A minibinder against a Schlafen AlbA-2 domain-containing protein

The surface our binder covers is built mostly from beta strands, with hydrophobic side chains at its center and arginines around the rim. It belongs to a Schlafen AlbA-2 domain-containing protein from Bifidobacterium dentium, and our sequence may be just one domain of it.

Target: MGPRVARSVIAGRVRWPIAALFSRGGRLVVRCSIWETYSAFANTEGGMILLGVSERSDHSLHITGVDDAHKLVQDFWNTVHDSSTISSVVLSENDVVVRHTGQGDIVSIDIPRASRERIPVYVGPNPLKGSYRRNGDGDYLCDSETVHAMLRDSDLRPLDRKIVGG

We start from a minibinder of 66 residues, folded into three helices.

Starting design: QELSPEEREKRRRRLGKKAARYALKALAAGKSEEAEKLNKKFAKALKESQENGMTAHEFADVLLEQ

Computed backbone of the complex, before any changes:
């Protein structure tokens, strides 16, 4: 039951349970902060957060479960819809699923890559202080040039996607 | 030739299991050159599985079964 089970270090003021996370570009980690990861996944390739899953001392995954999965889901939605805490909502109800297992309940959160007009997705009131990207083994604060480029792209440009005509 | 839906499902499950094993080995290897190599294999296998229809929720199931 490694040290990660004992504590969560969480961006912002909300304490979240330990989670396993993987990106769609590949990389699995276990950590106790989800909002930096929400930002990073939304700004890069997306990914999944599994709340209530930890790492054992032999590095296998362990379902620890969460105490009240429905309250946790409610807290998630309240937080992500709070524009002073999270800049943009990038997922829908179907992307957050409570999973009932024999070892306890877990919550899975499938975070898609955000559309260009919504990037940067950031934590807190300042995109320069709260915009994250996945890079290798973790979530890293974006540098100012990257954030300014994202802001220009979101504010002044039409979508680069093809027009859905068919 | 195009794979049948049944063959495609078998392929994505096999690739998903392979991806999950690489992911867990990379997690166990910590911060190292070995972990980086394993994560590249993980990403490749996961991408191939996704190309065969693997969803994030399905992969989460595969990962937790390992």
């Amino acid at each position: 039951m490694g040290p990660r089970v004992a504590r969560s270090v969480i961006a912002g003021r909300v304490r979240w349970p330990i989670a396993a996370l993987f990106s769609r570009g590949g990389r699995l980690v276990v950590r106790c902060s989800i909002w930096e990861t929400y930002s990073a996944f939304a700004n890069t390739e997306g990914g999944m957060i599994l709340l209530g899953v930890s790492e054992r001392s032999d590095h296998s995954l362990h379902i620890t479960g969460v105490d009240d999965a429905h309250k946790l889901v409610q807290d998630f939605w309240n937080t992500v819809h709070d524009s002073s805490t999270i800049s943009s909502v990038v997922l829908s109800e179907n992307d957050v699923v409570v999973r009932h297992t024999g070892q306890g309940d877990i919550v899975s959160i499938d975070i898609p890559r955000a559309s260009r007009e919504r990037i940067p997705v950031y934590v807190g009131p300042n995109p320069l202080k709260g915009s994250y990207r996945r890079n290798g083994d973790g979530d890293y604060l974006c540098d100012s040039e990257t954030v300014h480029a994202m802001l220009r792209d979101s504010d002044l440009r039409p979508l680069d996607r093809k027009i859905v005509g068919g | 030739q195009e794979l049948s839906p049944e063959e495609r499902e078998k392929r994505r499950r096999r690739l998903g299991k392979k991806a999950a094993r690489y992911a867990l080995k990379a997690l166990a290897a910590g911060k190292s050159e070995e972990a980086e190599k394993l994560n590249k294999k993980f990403a490749k296998a996961l991408k191939e599985s996704q190309e065969n229809g693997m969803t994030a929720h399905e992969f989460a199931d595969v990962l937790l079964e390992q």

No experiment backs any structure or binding outcome here; all are predictions. Each candidate is built on the current lead and compared with it, beginning with the starting design. Replacements are always in the binder, and I will flag the target's residues as we go.

1. We begin with A23L/D61W/L64Q, which is predicted to bind far more weakly. In the lead, A23 in helix 1 rests on target L28, while in helix 3, D61 pairs with target R99 and L64 lies against target L50, V53 and I63. The candidate has no reliable placement. Crowding, a lost salt bridge or a polar group in a greasy patch could each be responsible.

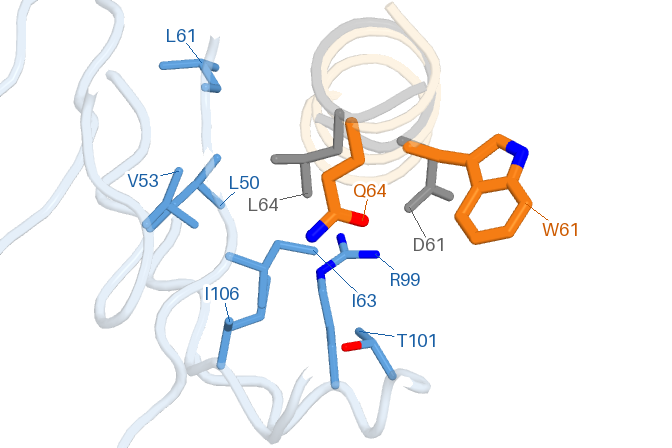
L64Q and D61W laid onto the lead's pose near target L50, V53, I63 and R99, with old side chains gray, new ones orange and target residues blue. Each close-up shows one of several predicted models, with close polar atoms joined by dashes; the description keeps to bonds found in a majority of the models.

2. A23M/F42Y/A43V is much less likely to bind, by the model. All three side chains grow: A23 by target L28, F42 in helix 2 against target G26 and R27, and A43, which only grazes target G25 and G26. No convincing complex emerges. Space may be short here, but we cannot single out one replacement.

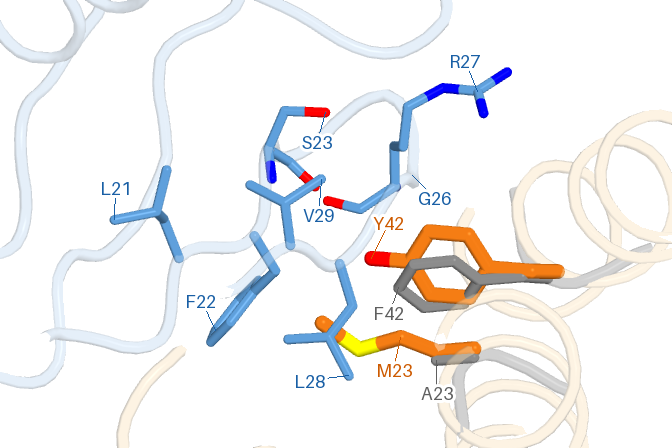
F42Y and A23M laid onto the lead's pose, near target G26, R27 and L28.

3. With A26S, predicted binding is weaker. This helix 1 position makes no lasting contact with the target as either alanine or serine, and elsewhere binder A56 actually gains packing on target M48. The contacts do not explain the loss, though serine's lower preference for helices might.

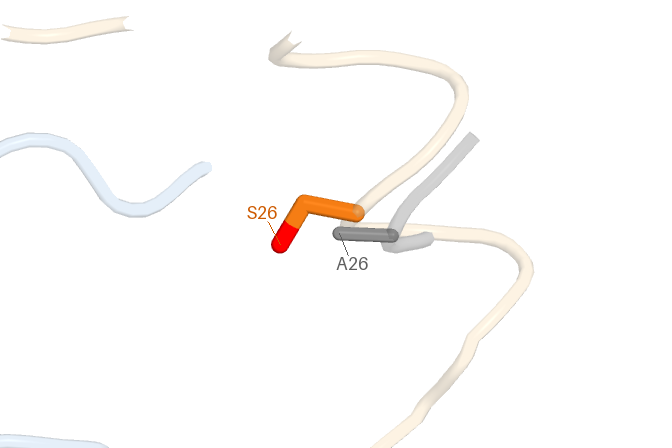
A26S, with no target residue close enough to be drawn.

4. K31F is computed to be strongly unfavorable. K31 sits in the loop after helix 1 and just brushes target D137; with phenylalanine, the binder's position becomes uncertain. So light a contact hardly accounts for that, although a positive charge should suit an aspartate's neighborhood better than an aromatic ring does.

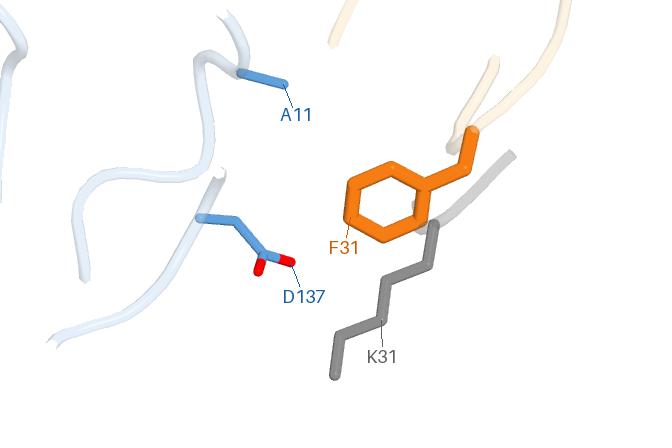
K31F, shown with target A11 and D137.

5. A43S/E51K/M54F is expected to reduce affinity. Where alanine barely reached the target, S43 forms a hydrogen bond to the backbone of target G25. Binder positions 51, in helix 2, and 54, in the following loop, have no steady target contact before or after. The cause is unclear, but notice that a new hydrogen bond does not guarantee a better design.

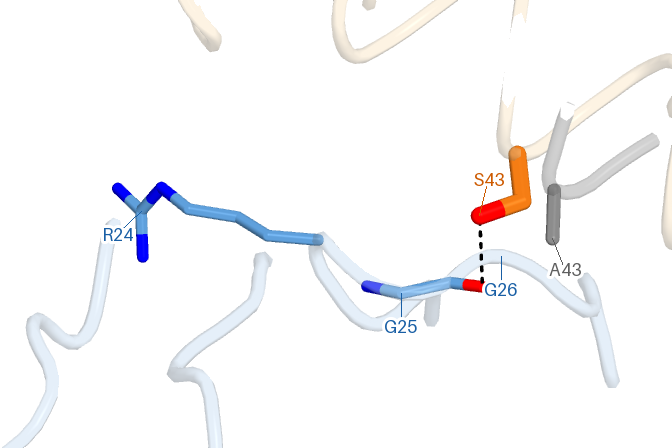
A43S beside target R24, G25 and G26.

6. F42V is predicted to bind much more weakly. The phenylalanine lies over target G26 and R27, and with valine the model finds no dependable pose. Glycine leaves its backbone exposed, offering a good seat for a flat ring. A short, branched side chain probably cannot cover it.

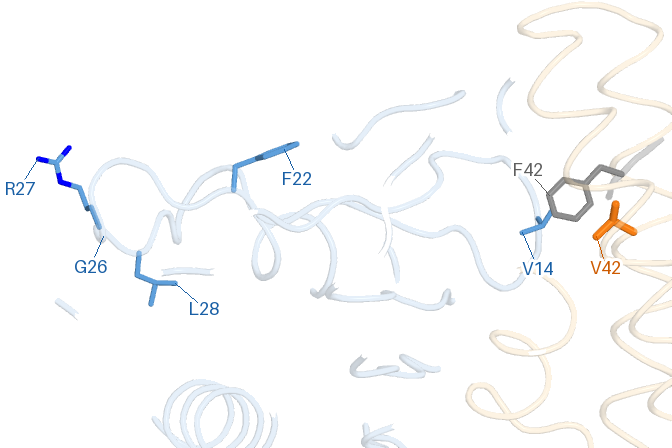
F42V, with target F22, G26, R27 and L28 around it.

7. Q50F is predicted to bind more tightly. In helix 2, the glutamine scarcely reaches target R24, whereas the phenylalanine packs against it. An aromatic face can lie along an arginine's aliphatic stem or its charged tip, which plausibly explains the gain. This candidate becomes the current lead, and F50 is carried forward.

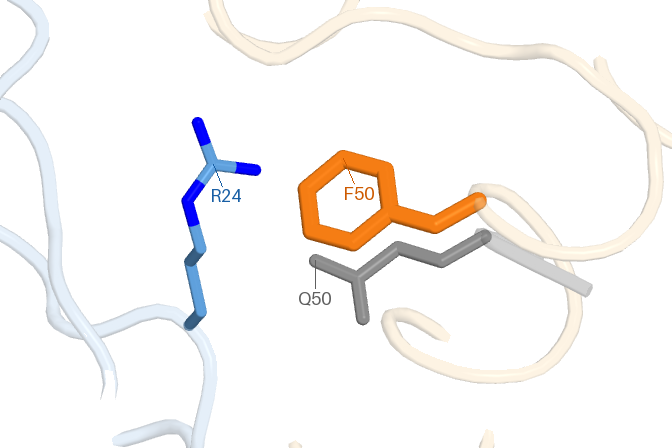
Q50F next to target R24.

8. For N39F/A56S/F59L, predicted binding is far weaker. In the lead, N39 in helix 2 leans on target R27. In helix 3, A56 skims target F22, R24, M48 and D110, and F59 packs against target F22. The candidate cannot be placed with confidence. Two established contacts are altered together, so the blame stays unassigned.

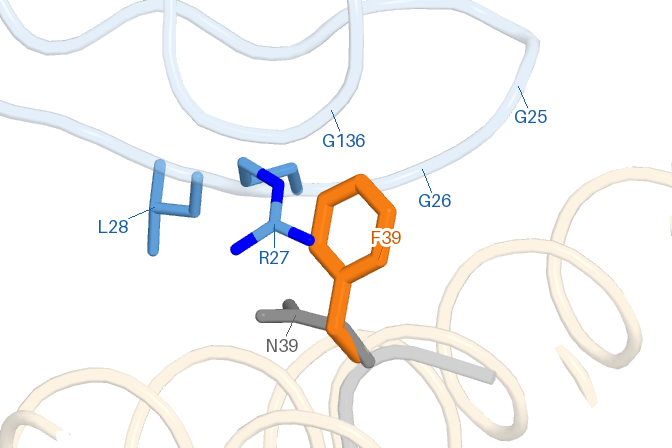
N39F laid onto the lead's pose, near target G26, R27 and L28.

9. L46N is expected to reduce affinity sharply. L46 lies one helical turn from binder F50 and also packs on target R24. Asparagine leaves us without a credible complex. It is similar in size but polar, which suggests that this part of the arginine needs a hydrophobic partner.

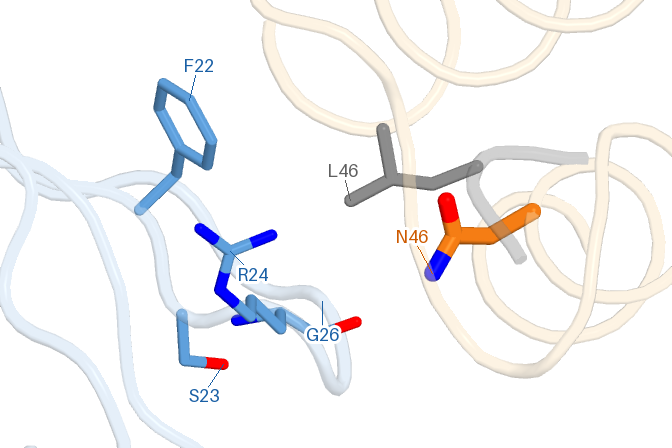
L46N laid onto the lead's pose, near target F22, S23 and R24.

10. By the model, L27V/A43S/L63Y is far less likely to bind. L27 in helix 1 rests on target L28 and E55, L63 in helix 3 on target L28 and L61, and A43 grazes target G25 and G26. No settled pose remains. Shortening one leucine and enlarging the other may spoil their fit around target L28, though S43 could also contribute.

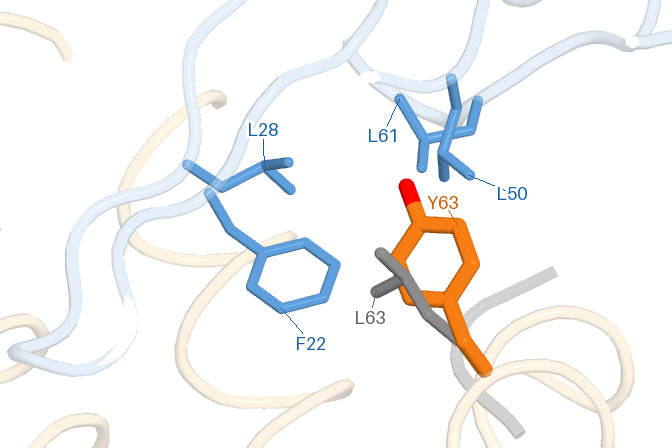
L63Y laid onto the lead's pose, among target F22, L28, L50 and L61.

11. N39Y/F59T/D61W is computed to be highly unfavorable. The original binder residues meet target R27, F22 and R99, respectively, and the candidate has no trustworthy placement. Threonine gives up a ring, tryptophan cannot form a salt bridge, and tyrosine adds bulk. Any of these might be enough.

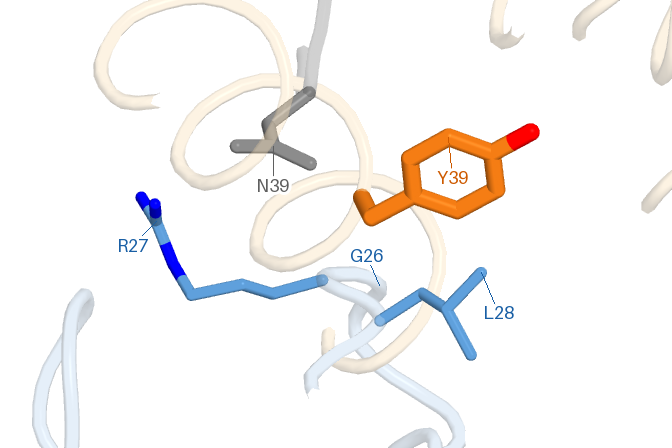
N39Y laid onto the lead's pose, beside target G26, R27 and L28.

12. With F42H, predicted binding is much weaker. Histidine keeps a flat ring at the position facing target G26 and R27, yet the model cannot settle on a complex. Taken with valine, this suggests that the site needs both the breadth and the hydrophobic character of phenylalanine.

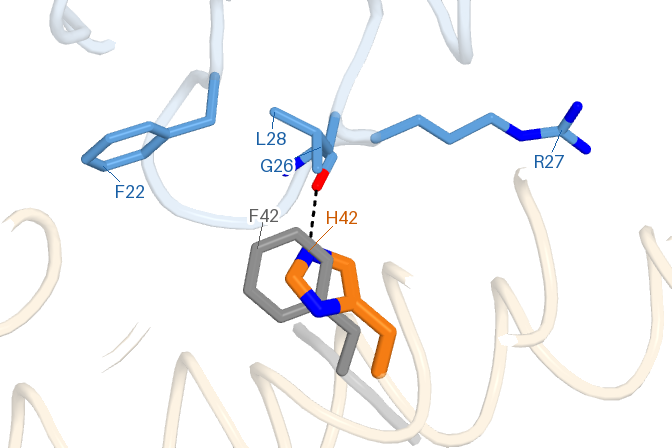
F42H, shown with target F22, G26, R27 and L28.

13. A23S is predicted to bind far more weakly. The alanine's methyl group touches target L28, and adding just a hydroxyl leaves the pose in doubt. A likely reason is that a polar group pressed against leucine gives up water without finding a hydrogen-bond partner.

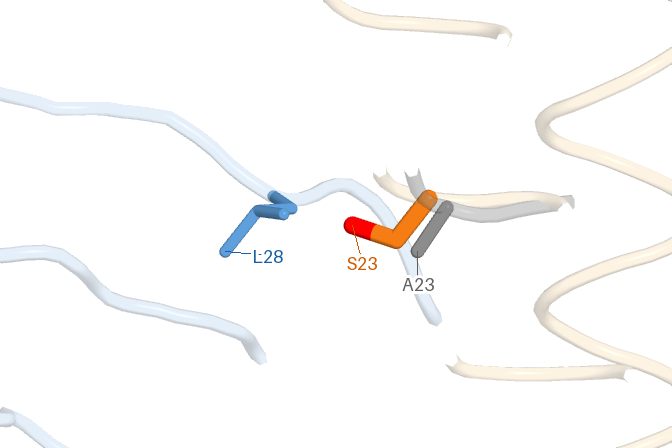
A23S laid onto the lead's pose, facing target L28.

14. N39G is expected to reduce affinity greatly. Glycine removes the side chain that lay against target R27, and no firm binding mode is found. It may also loosen helix 2, so the cost could come from the contact, the fold or both.

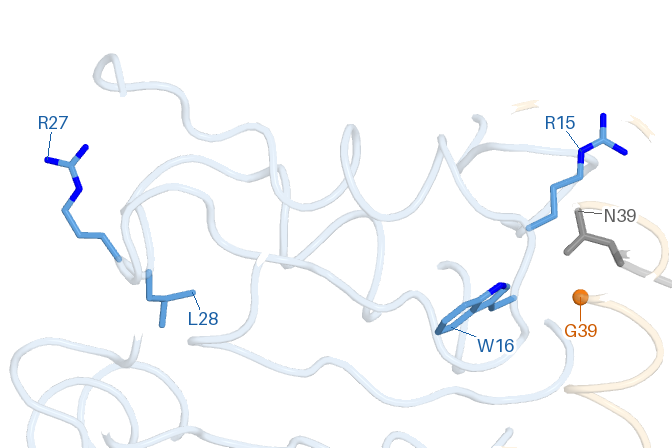
N39G, with target R15, W16, R27 and L28 nearby.

15. A23M, now on its own, is much less likely to bind, by the model. Methionine is hydrophobic, as a partner for target L28 should be, but the binder no longer docks convincingly. Together with the serine result and the leucine-containing candidate, this points to a tight space suited to a small, nonpolar side chain.

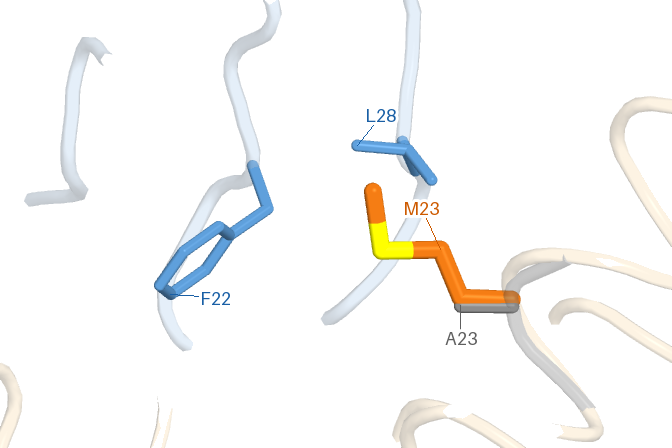
A23M laid onto the lead's pose, near target F22 and L28.

16. L24R/S49F/A56S is expected to enhance affinity. Where A56 only skimmed the surface, S56 packs on target F22 and M48 and hydrogen-bonds to target R24. In helix 1, the new arginine at binder position 24 loses the leucine's contact with target L61; binder L27 picks up that residue, while binder A28 leaves target H59. Position 49 in helix 2 has no steady target contact either way. The serine is a tempting explanation, but it is never tested alone and also appears in candidate 8. All three replacements pass into the new current lead.

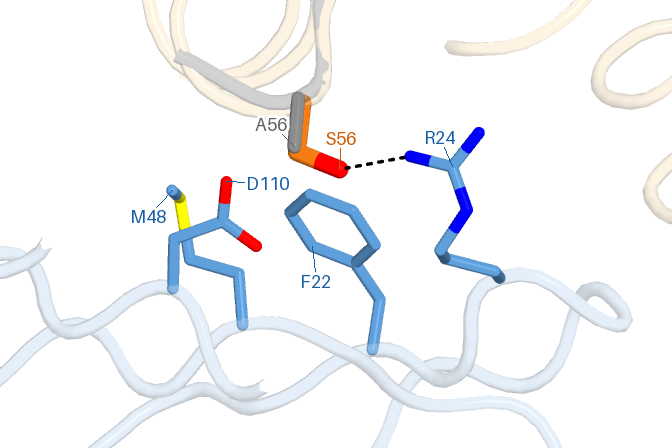
A56S among target F22, R24, M48 and D110.

17. R12M leaves predicted binding about the same. Neither arginine nor methionine at this helix 1 position holds a contact with the target, so the charge seems to matter little. The current lead keeps R12.

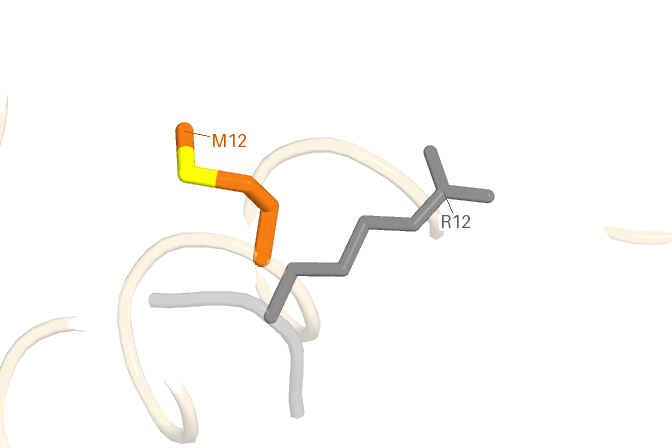
R12M, with no target residue near enough to appear.

18. F59N is computed to be very unfavorable. F59 packs against target F22, and with a small amide in its place the model gives no reliable complex. The earlier candidates carrying leucine or threonine here also fared badly, albeit with other replacements. All of this fits a need for a large aromatic partner.

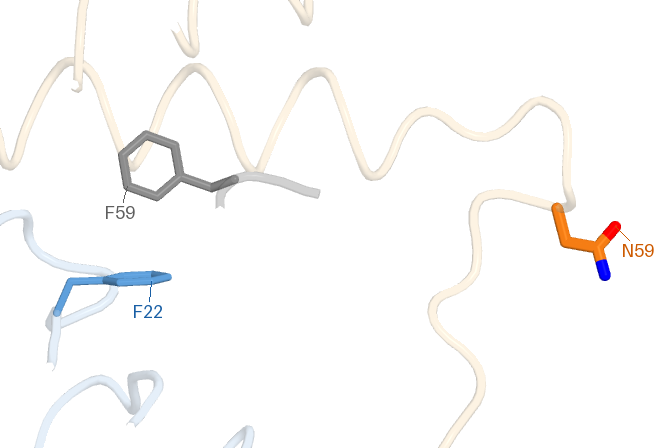
F59N laid onto the lead's pose, opposite target F22.

The best design overall is candidate 16, which carries L24R/S49F/Q50F/A56S. It is predicted to bind far more tightly than the starting design, and its interface is modelled with confidence.

Final design: QELSPEEREKRRRRLGKKAARYARKALAAGKSEEAEKLNKKFAKALKEFFENGMTSHEFADVLLEQ

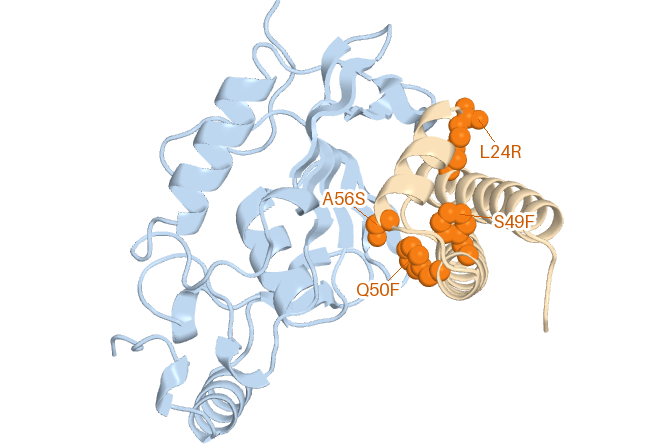
The whole final complex, with the target pale blue, the binder pale orange and the side chains that differ from the start as orange spheres.

So what does this target want? The predictions favor a closely fitted hydrophobic center: a small, nonpolar A23 against target L28, and phenylalanines at binder positions 42 and 59, over target G26 and R27 and against target F22. Binder L27, A60, L63 and L64 complete that surface, though none is tested alone.

At the rim, the predictions favor covering the target's arginines. Target R24 takes hydrophobic packing from binder L46 and F50, with a hydrogen bond from S56, and target R27 takes the side chain of binder N39. Target R99 keeps a salt bridge with binder D61 and hydrogen bonds with H57, although their individual worth is not established.

The same predictions argue against extra bulk or polarity at binder position 23, smaller or more polar side chains at 42 and 59, a polar amide at 46 and glycine at 39. They also favor keeping binder A26 and K31, even though these make little or no contact with the target.